Side-chain edits to a nanobody against ClpS

On the bacterial ATP-dependent Clp protease adapter protein ClpS, the surface covered by this 118-residue nanobody is made of two helical stretches and an adjoining loop. Every structure and outcome here is computed, by comparing predicted complexes, and none is measured.

Target sequence: MANLNDWLNLEPLAEDQTRRAVKPPSLYSVILNNDDYTPMEFVIEVLQTFFAYDIERATQLMLTVHYKGKAVCGVFTAEVAETKVALINRYARDNEHPLLCTLEKA

Starting nanobody: QVQLVESGGGLVQPGGSLRLSCAASGFTFSSYLMIWVRQAPGKGPEWIAYIYGDVSEIRDDSTKGRFTISRDNAKNTLYLQMTSLKPEDTALYYCARSGTLTREPDYRGPGTQVTVSS

Structure prediction before any mutation:
């Protein structure tokens, strides 16, 4: 199962990362928030489309949004996280759903 | 018209088993989160188990190994298999559905009574 949110956390940067290793860039969580109107199937579609989750993991994450009020869908650098949030919110509005994607510093 | 109709309750001795059914009609059953809820006398409602697609979870604090939730989308039917029943399982059991991210189910059935007593 592909999980794009792990991609950015696993690789050391260039050689001089040793100790010193410069800390990785600040990371941001991309979060889906619950609401009273967005269909569960649409949330699963968003998770598969924008985060490449398979159906089982997308369903589990959708249920986390449902039961816990929100869920972290991935962790990315600021630019990638901002792009994901913008694309997802636009996609939701184009489909007439109030689904809200936000980011917060991880 | 949306309908959920539970069946399979009754009086059973401690240690016994029951299989509850919830017959659904009037909506696309496979598209909904289905939930079993129980309400014991004098208590608030308690979510027991849920299932969406192939993902399920039993949420009762004592349910590991005793209760199993399943669904048959071809028959539009939700099931709760209960084994090793205890007196504290005595409650009205009902099914509910949810199709959106809201925390509250949007429809529930009237329920079926389960009574566990010597």
């Amino acid at each position: 199962m592909a999980n794009l949110n792990d991609w950015l956390n696993l690789e050391p940067l260039a050689e001089d990362q040793t100790r010193r290793a410069v800390k990785p860039p600040s990371l941001y969580s991309v979060i889906l928030n619950n609401d009273d109107y967005t269909p569960m199937e649409f949330v699963i579609e968003v998770l598969q489309t924008f985060f490449a989750y398979d159906i089982e993991r997308a369903t589990q994450l959708m249920l986390t949004v449902h039961y816990k009020g929100k869920a972290v869908c991935g962790v990315f650098t600021a630019e990638v996280a901002e792009t994901k949030v913008a694309l997802i919110n636009r996609y939701a509005r184009d489909n007439e759903h109030p689904l809200l994607c936000t980011l917060e510093k991880a | 018209q949306v309908q959920l109709v539970e069946s399979g309750g009754g009086l059973v001795q401690p240690g016994g088993s029951l299989r509850l059914s919830c017959a659904a009609s009037g909506f696309t059953f496979s598209s909904y989160l289905m939930i079993w809820v129980r309400q014991a006398p004098g208590k608030g409602p308690e979510w027991i188990a849920y299932i969406y697609g192939d993902v399920s979870e039993i949420r009762d604090d004592s349910t590991k190994g005793r209760f199993t939730i399943s669904r048959d989308n071809a028959k539009n039917t939700l099931y709760l298999q209960m084994t090793s029943l205890k007196p504290e399982d005595t409650a009205l059991y009902y099914c509910a559905r949810s199709g959106t991210l809201t925390r509250e189910p949007d429809y529930r059935g009237p329920g079926t009574q389960v009574t566990v007593s010597s």

Numbering runs sequentially along each chain, without an antibody scheme. Each design makes one edit to the template, meaning the best nanobody so far.

Is L101W bad news for predicted binding?

Result: Yes, very bad news. In CDR3, L101 rests against target N34, T38, V43, M62 and V65, while its backbone hydrogen-bonds to target T38 and H66. Tryptophan leaves no reliable bound arrangement, probably because its double ring is too large for this partly hydrophobic pocket.

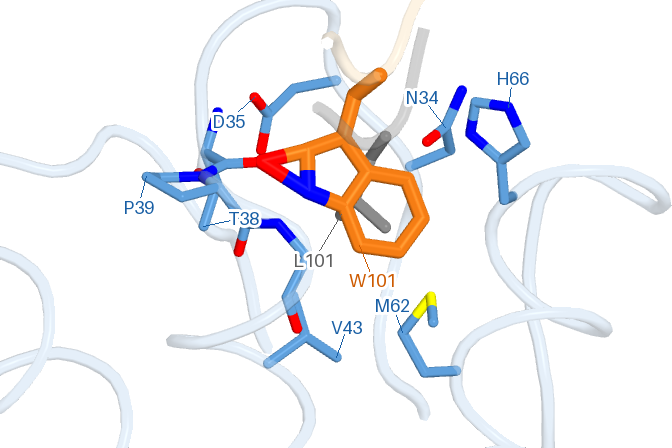
L101W, with the old side chain gray, the new one orange and target residues, including T38, V43 and M62, blue. Here and below, any dashes link polar atoms that lie close in one sampled model; the text counts only contacts that most of the models share.

How would S98L change the nanobody's modelled engagement with ClpS?

Result: It weakens engagement greatly. S98 in CDR3 only grazes target M40 and H66. The leucine design cannot be placed with confidence, which suggests that a larger, wholly nonpolar side chain suits this spot poorly.

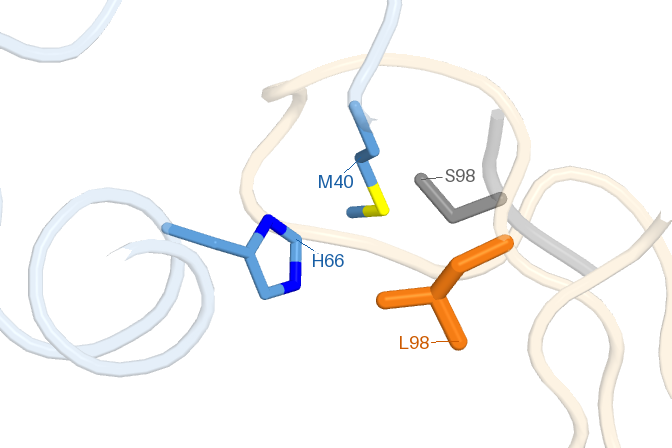
S98L beside target M40 and H66.

Which direction does predicted binding move with R59W?

Result: Downward. R59 in CDR2 has no lasting contact with the target, yet tryptophan makes the docking uncertain. The contacts do not explain the loss.

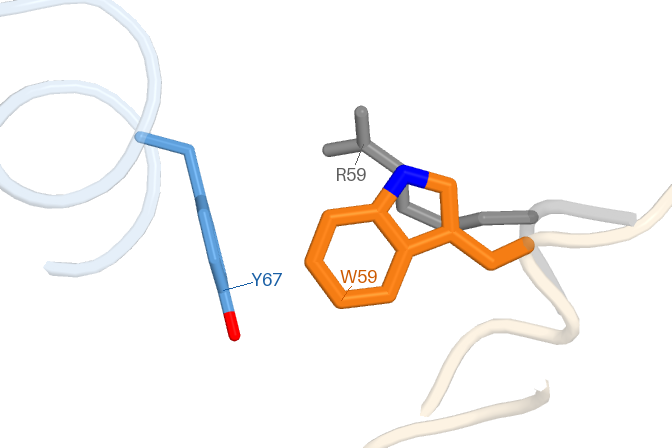
R59W with target Y67.

Compare the L33F design with the template: which is expected to bind more tightly?

Result: The template, by far. L33 in CDR1 nestles among target M40, L63, H66 and Y67. Phenylalanine is also hydrophobic but yields no dependable complex, so its larger, rigid ring may be a poor fit.

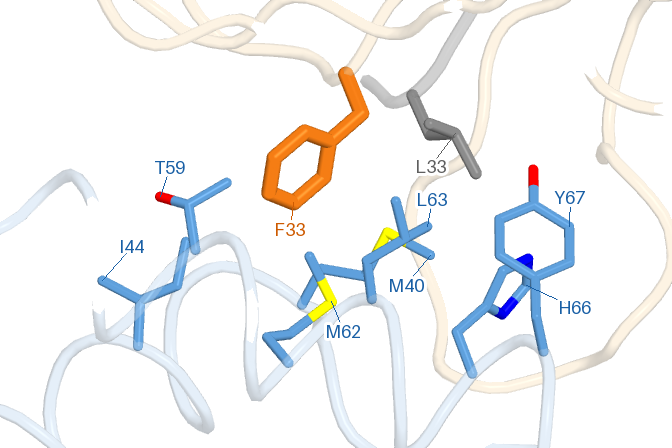
L33F among target M40, L63, H66 and Y67.

If Y52N were the only difference from the template, would predicted binding remain the same?

Result: No, it would fall sharply. Y52 in CDR2 spans target M40, I44, T59, M62 and L63. Small, polar asparagine presumably cannot cover this mostly greasy patch, and the nanobody's placement becomes doubtful.

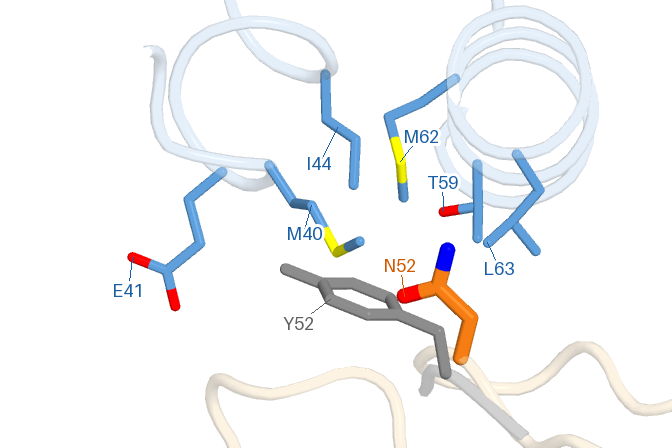
Y52N laid onto the template's pose, with target M40, I44, T59 and M62.

How does L33A rate as a modification to predicted binding?

Result: Very harmful, most likely. Alanine is probably too short to replace leucine against target M40, L63, H66 and Y67, and no convincing complex forms. Together with L33F, this points to a narrow size preference.

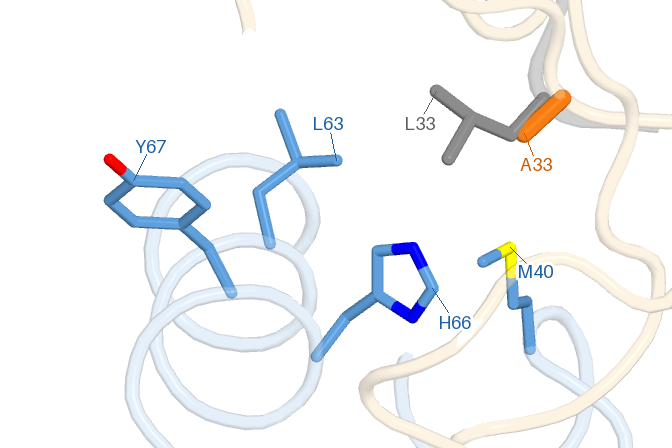
L33A with target M40, L63, H66 and Y67.

Would Y52H be bad news for modelled binding?

Result: Yes, the drop is large. Histidine keeps a ring but gives no trustworthy docking. Being smaller and more polar than tyrosine, it may cover the patch around target M40, I44 and M62 poorly.

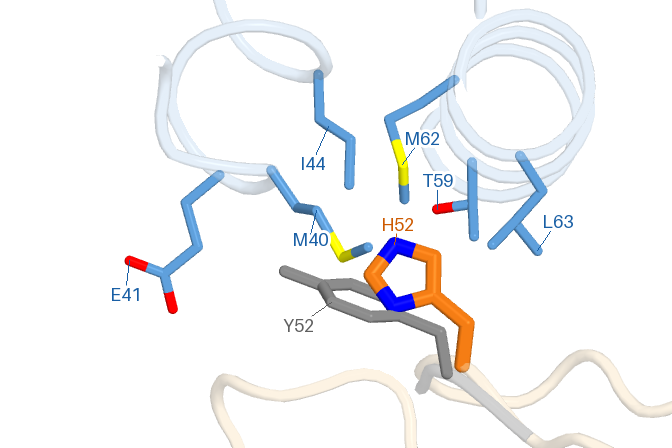
Y52H overlaid on the template's pose, with target M40, I44 and M62.

What would R103Y do to predicted engagement?

Result: It weakens engagement severely. R103 in CDR3 merely brushes target N34, H66, K68 and G69, yet with tyrosine the binding position is unresolved. Such light contacts do not account for so large a loss.

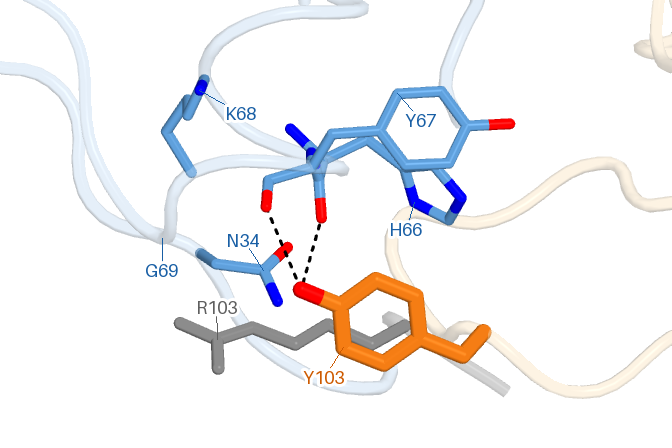
R103Y near target N34, H66, K68 and G69.

Which way does computed binding go with L101H?

Result: Steeply downward. Histidine puts polar ring nitrogens where leucine meets target V43, M62 and V65. Burying them is likely costly, and the design has no well-defined bound position.

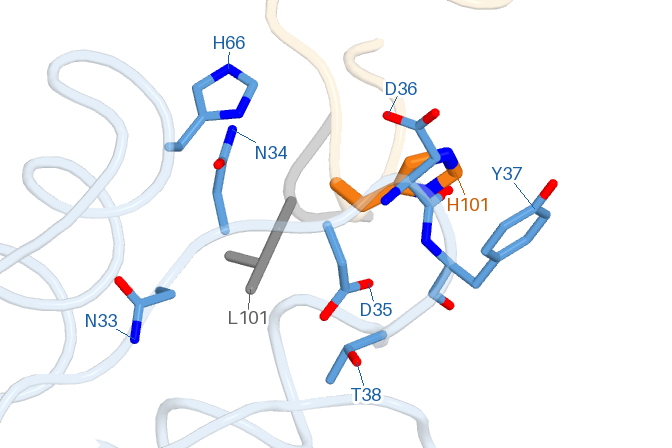
L101H laid onto the template's pose, with target N34, D35, T38 and H66.

Between the L101Y design and the template, which is predicted to bind more tightly?

Result: The template, by a wide margin. Like tryptophan and histidine, tyrosine leaves the complex uncertain. The pocket lined by target V43, M62 and V65 appears to prefer a branched aliphatic side chain to these rings.

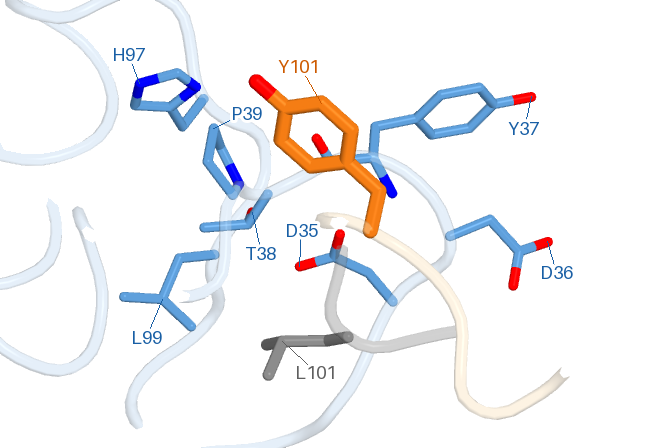
L101Y overlaid on the template's pose, with target D36, Y37, T38 and P39.

With S98W as the only change, would modelled binding stay the same?

Result: No, it would decrease greatly. Serine's faint contact with target M40 and H66 gives way to an unreliable docking. As with leucine, hydrophobic bulk seems unwelcome here.

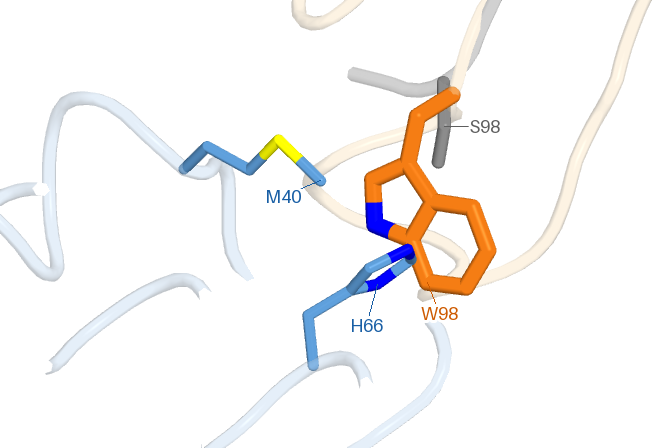
S98W laid onto the template's pose, with target M40 and H66.

How does T102I rate for predicted binding?

Result: Neutral, most likely. T102 in CDR3 hydrogen-bonds to target D36 and, through its backbone, to target D35 and H66. Isoleucine loses those bonds but still leans on D36, while binder L101 gains contact with target D35. These changes may offset each other, and the starting design remains the template.

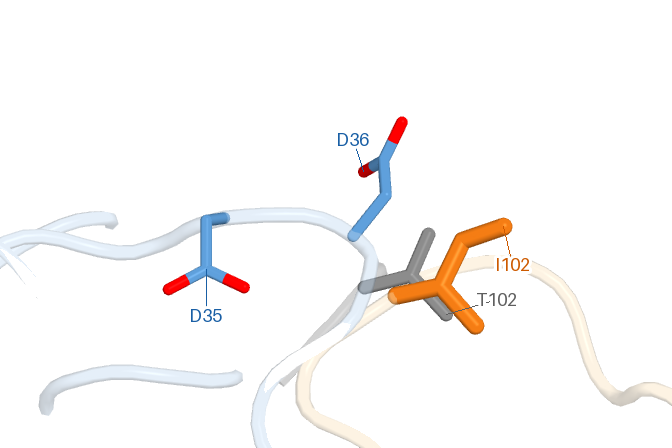
T102I beside target D35 and D36.

Is D54S bad news for the nanobody's expected binding?

Result: No, it is good news, and D54S joins the template. Neither residue at this CDR2 position touches the target steadily, so contacts do not explain the gain. Removing a negative charge might help against a site containing acidic residues such as target E41 and E56.

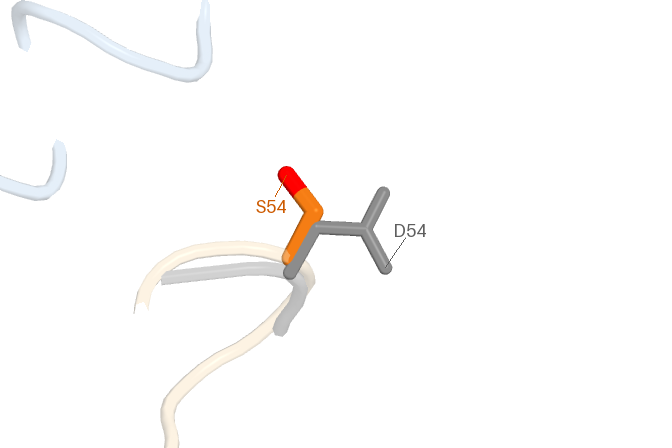
D54S, with no target residue close enough to be drawn.

How would S98N alter predicted engagement?

Result: It strengthens engagement, and the template now carries D54S and S98N. Where serine only skims target M40, asparagine settles against it. Given the leucine and tryptophan results, a modest increase in size seems useful provided the side chain stays polar.

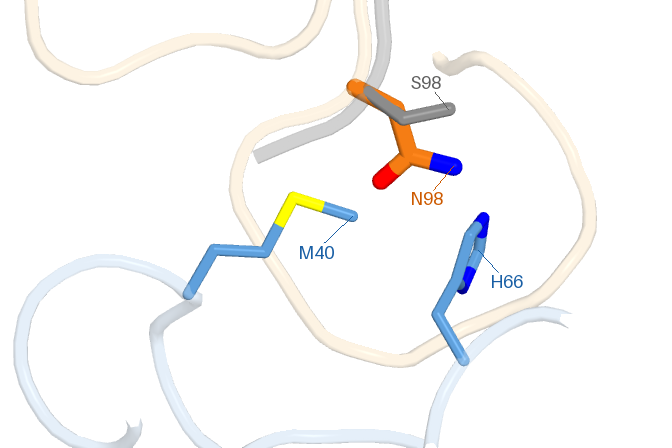
S98N beside target M40 and H66.

In which direction does G99S move modelled binding?

Result: Far downward. This CDR3 position keeps its backbone hydrogen bond to target M40, but binder T100 loses its packing against target T38, even as binder Y52 gains contact with target L63. Glycine may allow a loop shape that even a small side chain disturbs.

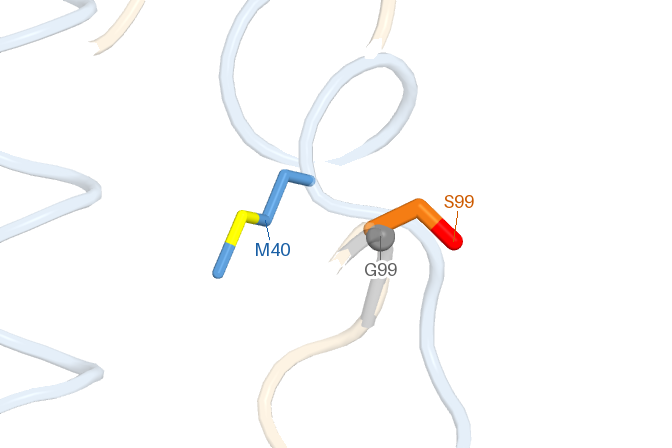
G99S with target M40.

Compare the T102R design with the template: which has the tighter predicted binding?

Result: The T102R design, which becomes the template. Arginine keeps the backbone bond to target D35 and the packing against target D36, and adds a backbone bond to target H66 that the preceding template lacks. Its positive charge may also suit the two aspartates, an advantage isoleucine cannot offer, though no salt bridge is seen.

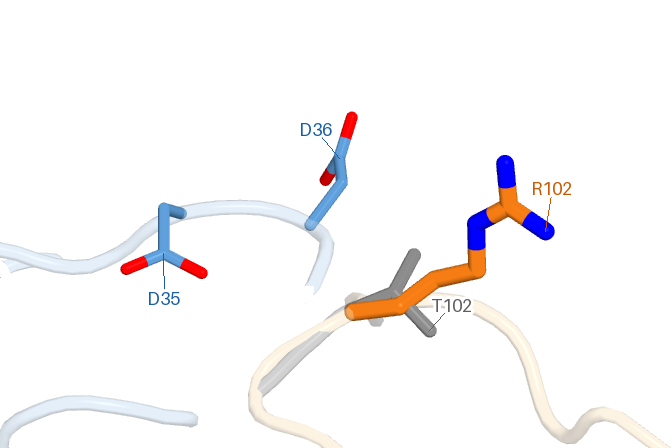
T102R beside target D35 and D36.

If V55S were the only difference from this template, would predicted binding hold steady?

Result: No, it would drop a long way. V55 in CDR2 lies against target E56, T59, Q60 and L63, which serine hardly reaches. Binder L33 also loses target L63. New contacts from binder W47 to target Y67 and binder Y52 to target L63 apparently cannot replace valine's nonpolar fit against the helix.

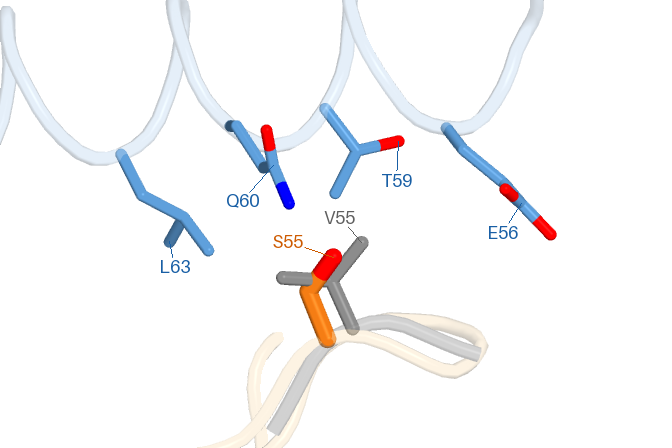
V55S with target E56, T59, Q60 and L63.

How does I35E rate as a change to computed binding?

Result: Neutral, most likely, and the edit is not kept. I35 in CDR1 scarcely meets target Y67, whereas glutamate hydrogen-bonds to it. Binder Y52 and R59 also gain contact with target L63 and Y67, respectively. The cost of partly burying a charge may cancel these additions.

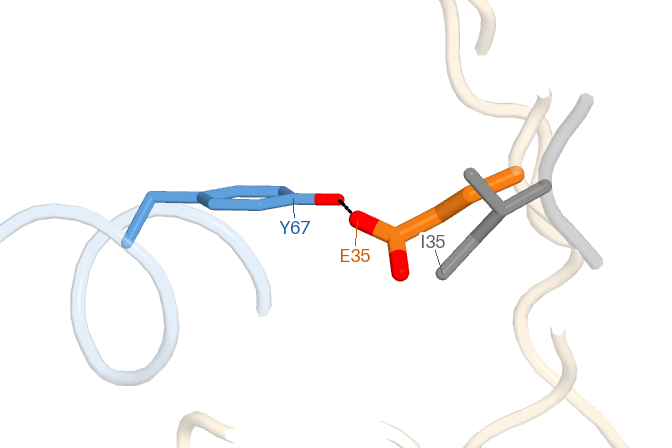
I35E with target Y67.

The best design overall carries D54S, S98N and T102R. It has a confidently modelled interface and is predicted to bind far better than the start.

Final nanobody: QVQLVESGGGLVQPGGSLRLSCAASGFTFSSYLMIWVRQAPGKGPEWIAYIYGSVSEIRDDSTKGRFTISRDNAKNTLYLQMTSLKPEDTALYYCARNGTLRREPDYRGPGTQVTVSS

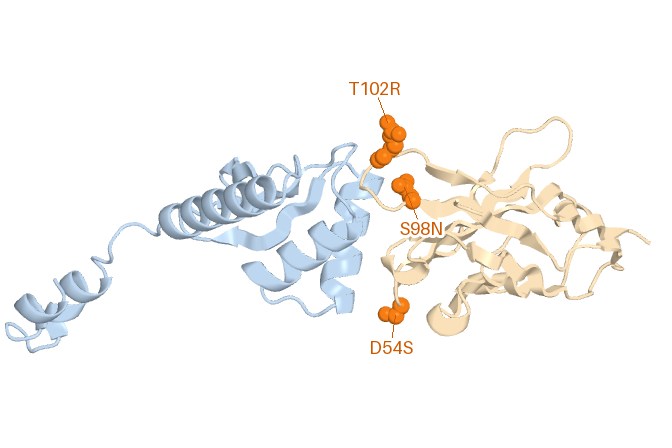
The final complex, with ClpS pale blue, the nanobody pale orange and the side chains from D54S, S98N and T102R as orange spheres.

What does ClpS want from a binder? The predictions favor a CDR3 whose residues 99 to 102 hydrogen-bond along the target backbone between D35 and M40, with glycine at binder position 99 and leucine at 101 reaching target V43, M62 and V65. Against the helices, they favor medium aliphatic side chains at binder L33 and V55 and the broad ring of Y52. Around this core, they prefer a compact polar asparagine at 98, arginine at 102 beside the target's aspartates, and serine over aspartate at 54.

They disfavor the rings tried at binder positions 33 and 101, hydrophobic bulk at 98, serine at 99, and smaller replacements at 33, 52 and 55. They also favor keeping binder R59 and R103 over the aromatic replacements tried, even though both make little contact with the target.